Substitutions in a minibinder against a DUF3037 domain-containing protein

The starting design is a 63-residue minibinder that lays two strands and a helix against a DUF3037 domain-containing protein from Eubacteriales.

Target sequence: MYHIEYAALNYYHSPISDECLCIGVLFHNVTTGQRDFKYISNFQRFQAFDDEADVDFVKLYLRGIKEEIENSAFDKEFDLASYIRVYANEFRFSSVRTLSVNETENYVEDLSKIYLKYDLADYSGAI

Starting binder sequence: EVILFVKFKFNGKERELKFKVEKKYAKKIEKELKQFIKKKKKIDNPEEFERFLRLIRKILFKQ

Co-folded model of the target and the binder:
């Protein structure tokens, strides 16, 4: 059994809005130490959600999170709750959520399809 | 906790990122960020932006 912690990354177009769009999901497999960050690759819905947003800036921001999470050594043992705590305002993580899965399950793919749905490059609209 | 603002130029436009820090470390973190930003020129390419973010997060997580 893998013990998975994860948090959704949400984008807020205004500091006073209750409305947000989920644009990424951060995963930490507590059992293995594996970390993954999956984010949207089709920005059509994002641009409709906030037509004043600088999409190039957002793309680089998301890529930077992915590089840090998946490819960087952390000075301390990685703690998901501590990592997401520093994000504020336009880019906010959900609380930490947990899941136990069989070691044969692709939890990154499964949860990413739930949270990001139509914004993934591998999504097929024919289904 | 307090929110620190990191202001910079990206593709010729003023941009702002906001981070939560513990109040007791805020002055020290702000000083390190100001020194880092003072050394930084404008950010107009992806590689410079990724390095900029990585260094900011390194400063934030040292605490």
């Amino acid at each position: 059994m893998y013990h998975i912690e994860y948090a959704a990354l949400n984008y807020y177009h205004s500091p006073i809005s209750d409305e947000c769009l989920c644009i990424g999901v951060l995963f930490h497999n507590v059992t293995t130490g594996q970390r993954d960050f999956k984010y949207i690759s089709n920005f059509q819905r994002f641009q409709a959600f906030d037509d004043e947003a600088d999409v190039d800036f957002v793309k680089l921001y998301l890529r930077g999170i992915k590089e840090e999470i998946e490819n960087s050594a952390f000075d301390k043992e990685f703690d998901l709750a501590s990592y997401i705590r520093v994000y504020a305002n336009e880019f906010r993580f959900s609380s930490v959520r947990t899941l136990s899965v069989n070691e044969t399950e692709n939890y990154v793919e499964d949860l990413s399809k739930i949270y990001l749905k139509y914004d993934l490059a591998d999504y097929s609209g024919a289904i | 906790e307090v929110i620190l603002f990191v202001k910079f130029k990206f593709n010729g436009k003023e941009r702002e990122l906001k981070f939560k820090v513990e109040k007791k470390y805020a002055k020290k973190i702000e000083k390190e960020l100001k020194q880092f930003i003072k050394k930084k020129k404008k950010i107009d390419n992806p590689e410079e932006f990724e390095r900029f973010l990585r260094l900011i997060r390194k400063i934030l997580f040292k605490q």

All structures and binding effects described here are predicted by computation, and none is measured.

Binder F8, F10, L17, P46, F49 and L53 gather around a hydrophobic patch formed by target F57, L60 and Y61. On the binder's second strand, K20 makes a backbone hydrogen bond with target V86. Salt bridges join binder E1, R15, K18, E50 and R57 to target R85, D54, E90, R63 and E68, respectively. Each design is built on and compared with the best so far, called the reference, and its substitutions carry forward only if it becomes the new reference.

The first design, R15->Q with L17->A, is predicted to be deleterious. In the reference, R15 pairs with target D54, and L17 rests on target F57 and Y61. The variant cannot be placed reliably, so the loss of charge and hydrophobic bulk is only a possible explanation.

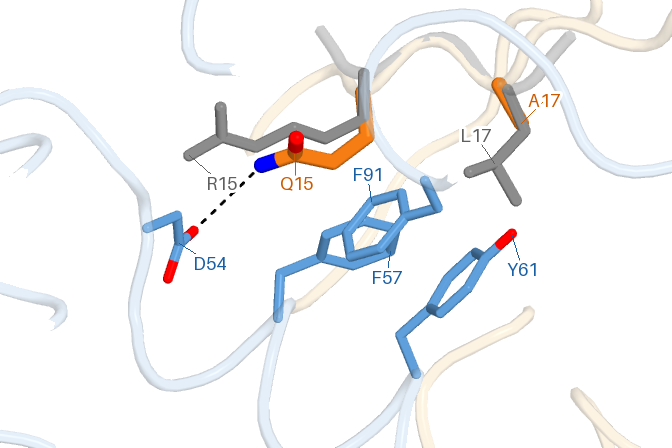
R15->Q and L17->A near target D54, F57, Y61 and F91, with old side chains gray, new ones orange and target residues blue. These views use one predicted model apiece and draw its polar contacts as dashes; the text goes by what most predictions agree on, which may be fewer bonds.

K18->S with L53->M is predicted to boost binding. Serine gives up the salt bridge to target E90 but sits against A88 and hydrogen bonds to N89, which suggests that a small polar group suits this target loop. Methionine keeps leucine's contact with target Y61, and binder L17 now reaches target F91. Both substitutions enter the reference, with neither credited alone.

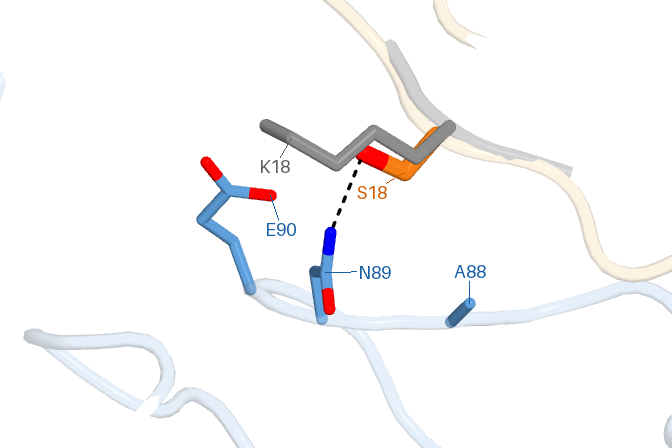
K18->S beside target A88, N89 and E90.

R54->F is predicted to be neutral. Arginine and phenylalanine both merely graze target E68 and S72, which may be why such different chemistry matters so little.

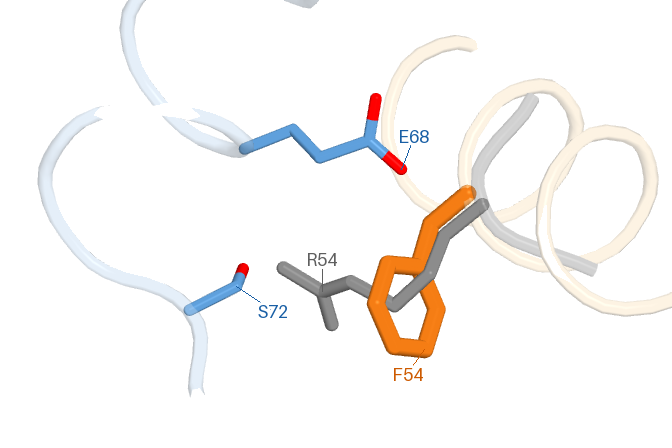
R54->F with target E68 and S72.

Combining R15->G and F19->I is predicted to diminish binding. Beforehand, R15 lies against target D54 and F19 brushes target V86 and A88; afterward, the binder's placement is uncertain. Glycine could loosen the strand, or isoleucine could fit poorly in the space left by the ring.

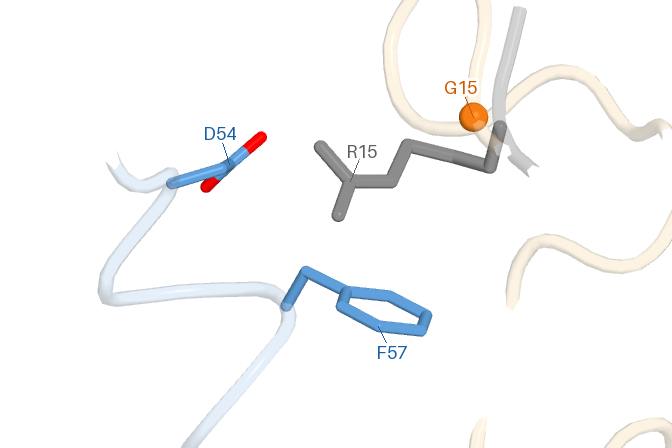
R15->G near target D54 and F57.

For E22->A with F49->Y, the predicted effect is neutral. Alanine loses only a glancing contact with target R85, and tyrosine covers target F57, L60 and Y61 as phenylalanine does. The extra hydroxyl appears tolerated here, but the reference stays unchanged.

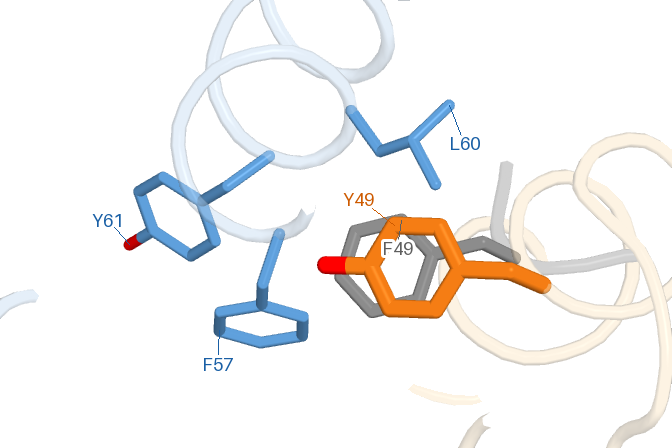
F49->Y against target F57, L60 and Y61.

F19->E alone is predicted to be strongly deleterious. F19 has only marginal contact with target V86 and A88, and the variant has no dependable pose, so contacts do not explain the size of the effect. The ring may support the binder's own fold in a way that a carboxylate cannot.

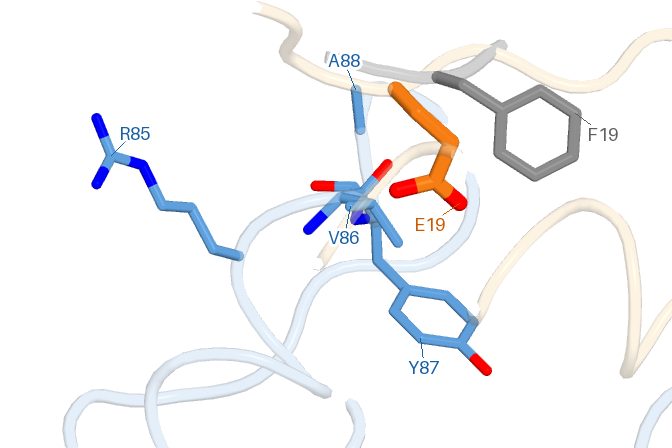
F19->E laid onto the earlier pose, near target R85, V86, Y87 and A88.

The design carrying K20->R is predicted to be beneficial. The backbone hydrogen bond to target V86 remains, and arginine adds hydrogen bonds to the backbone of target R85 and Y87. Its broad guanidinium group probably serves these carbonyls better than lysine's single amine does. Binder F19 also settles onto target V86, and R20 joins the reference.

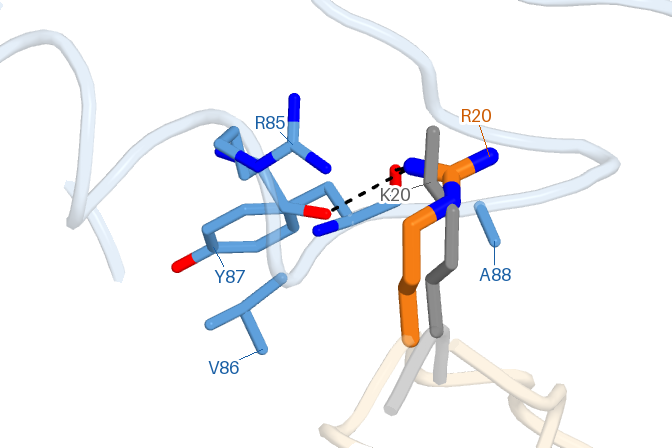
K20->R beside target R85, V86, Y87 and A88.

Together, E16->K and E50->L are predicted to boost binding. Where E50 hardly reaches target R63, leucine nestles against target Y61, G64, I65 and Y87, while K16 only skims target E90. The pose shifts, bringing binder I3 onto target A88 and N89 and taking binder F49 off target F57 and L60. Burying leucine is a plausible cause, though it is not tested alone. Both substitutions are kept.

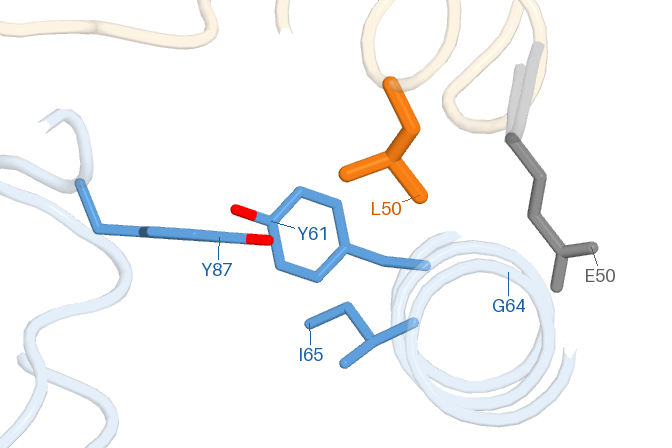
E50->L with target Y61, G64, I65 and Y87, the old binder laid onto the new pose.

F10->L with K62->S is predicted to be deleterious. F10 spans target D54, F57 and L60, whereas leucine reaches only F57, and serine drops the contact with target K76. The binder also moves, and either shortened side chain could contribute to the loss.

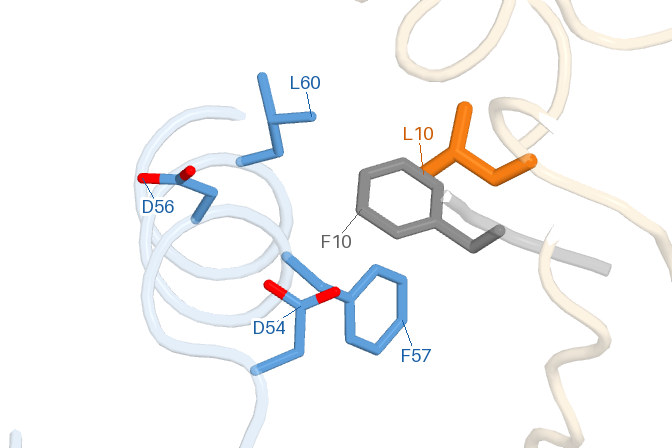
F10->L near target D54, D56, F57 and L60.

Pairing F10->Q with R15->K is predicted to diminish binding. Lysine preserves the salt bridge to target D54, but in a shifted pose glutamine touches only target F57. The pattern resembles that of leucine and hints that the aromatic ring's breadth matters.

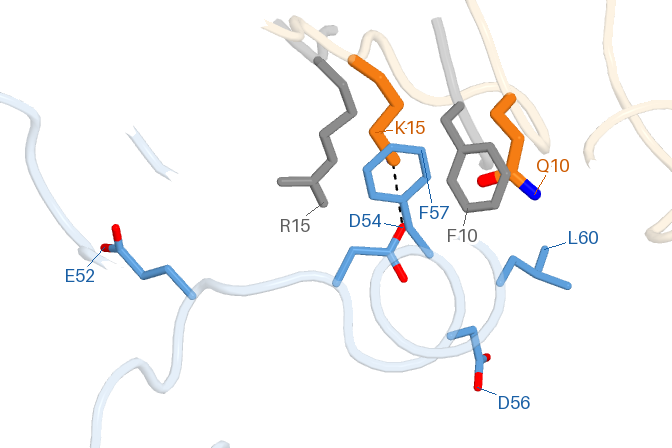
F10->Q and R15->K with target E52, D54, D56, F57 and L60.

L17->F with Q63->K is predicted to diminish binding sharply. Leucine contacts target F57, Y61 and F91, while phenylalanine retains just Y61 as the pose changes, perhaps because the ring fits poorly. At the binder's tail, lysine trades a hydrogen bond to the backbone of target D79 for a faint contact with target K76.

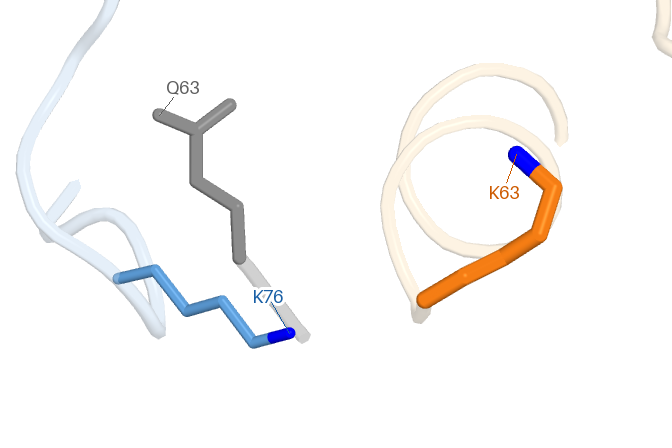
Q63->K near target K76, the old binder laid onto the new pose.

R15->Q with R57->H is predicted to be beneficial. Salt bridges to target D54 and E68 disappear, but glutamine stays on target F57, and histidine lies against target E68 and Y83, hydrogen bonding to the latter. A shift returns binder F19 to target V86 and binder F49 to target F57 and L60, and this packing may outweigh the lost charges. The design becomes the reference. Since Q15 is acceptable here, L17->A looks the likelier problem in the first design.

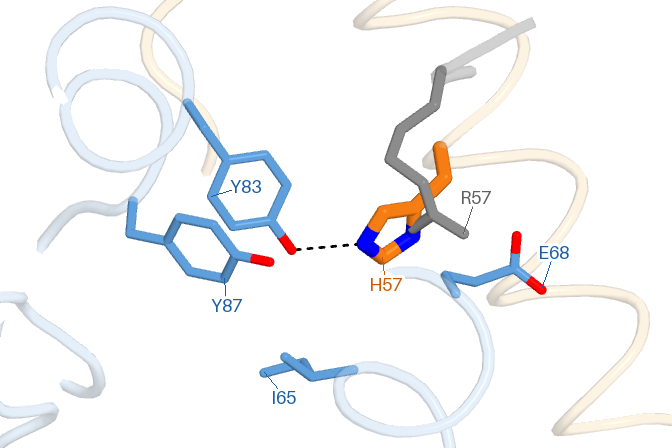
R57->H with target I65, E68, Y83 and Y87, the old binder laid onto the new pose.

The prediction for F19->P with D44->E is strongly deleterious. Binder position 44 makes no lasting target contact with either side chain, and proline largely withdraws from target V86. Lacking both an aromatic ring and a backbone NH, proline may disturb the strand that presents binder S18 and R20.

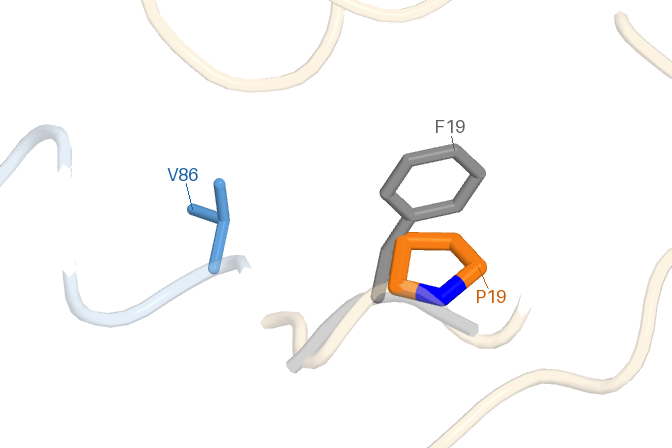
F19->P beside target V86.

E1->S with L17->I is predicted to diminish binding. Serine forfeits the salt bridge to target R85, while isoleucine still meets target F57 and Y61. The missing charge pair or the altered branching could be responsible.

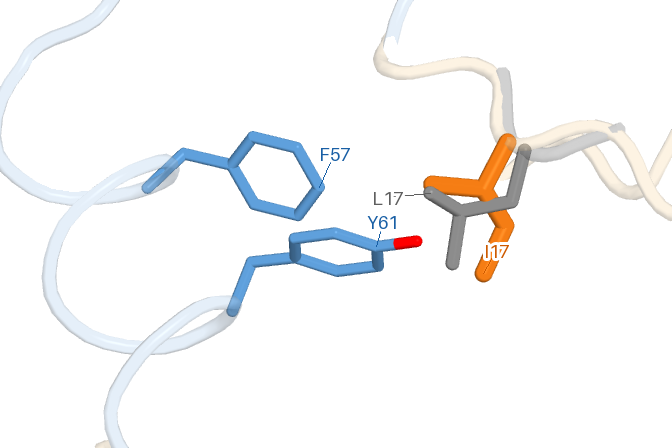
L17->I against target F57 and Y61.

A design with F19->P and R54->F is predicted to be strongly deleterious. Proline again scarcely reaches target V86. In this reference R54 forms a salt bridge with target E68, which phenylalanine replaces with simple contact against target E67 and E68. The recurring proline is the main suspect, though the lost bridge may add to the cost.

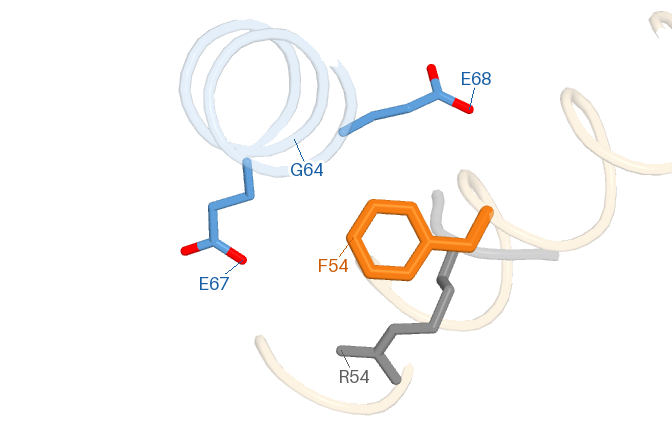
R54->F near target G64, E67 and E68.

F10->V with L17->I is predicted to diminish binding greatly. Isoleucine again keeps target F57 and Y61, but valine loses target D54, D56 and L60 and holds only F57. This is consistent with a need for a broad side chain at binder position 10.

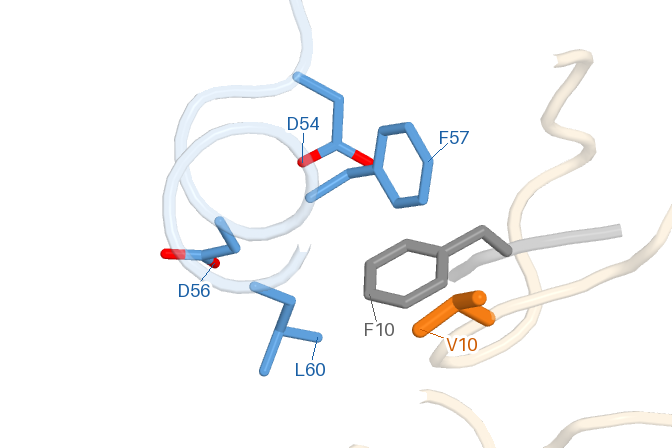
F10->V with target D54, D56, F57 and L60.

R20->M with F49->Y is predicted to be strongly deleterious. Methionine keeps the backbone pairing with target V86 but cannot supply arginine's hydrogen bond to the backbone of target R85. Tyrosine retains the contacts of F49 and appeared earlier in a neutral design, so losing arginine is the likelier cause.

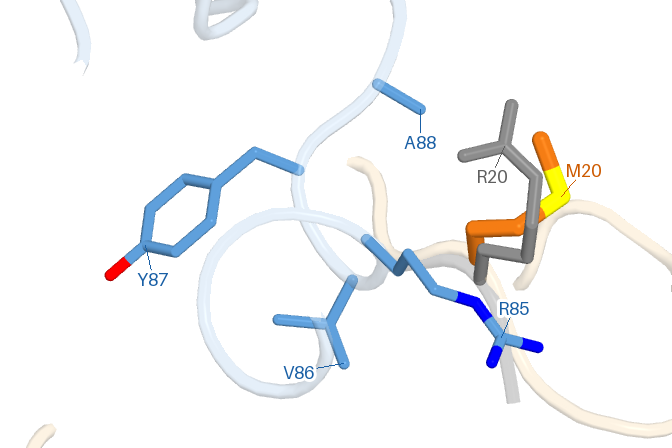
R20->M beside target R85, V86, Y87 and A88.

The best design overall carries R15->Q, E16->K, K18->S, K20->R, E50->L, L53->M and R57->H. It is predicted to bind far better than the start, and its interface is modelled with confidence.

Final binder sequence: EVILFVKFKFNGKEQKLSFRVEKKYAKKIEKELKQFIKKKKKIDNPEEFLRFMRLIHKILFKQ

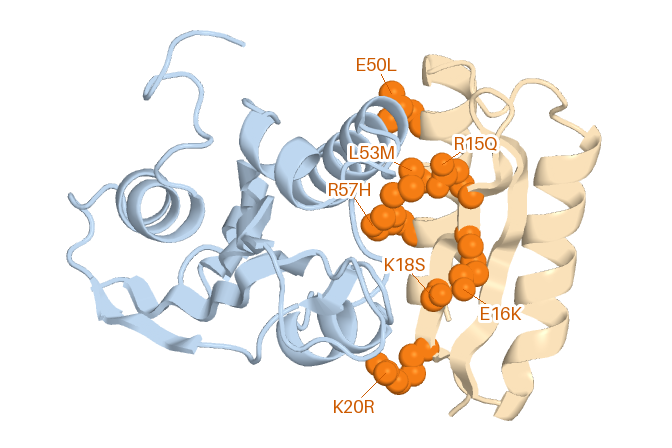
The whole final complex, with the target pale blue, the binder pale orange and side chains that differ from the start as orange spheres.

The predictions favor a binder that covers target F57, L60 and Y61 with hydrophobic side chains: phenylalanine at 10, leucine at 17 and an aromatic ring at 49. Along target R85 to N89, they favor a strand with serine at 18, phenylalanine at 19 and arginine at 20 to hydrogen bond to the target backbone. On the binder's helix, they favor L50, M53 and H57, which finish against target R63 and E67, Y61 and G64, and E68 and Y83, respectively. Of these preferences, only F19 and R20 rest on single substitutions; the others come from pairs.

The predictions disfavor shrinking binder F10, reshaping L17, replacing F19 or removing the hydrogen-bonding side chain at 20. Several starting salt bridges vanish in improved designs, so this target appears to reward close packing and well-placed hydrogen bonds more than charge pairing alone.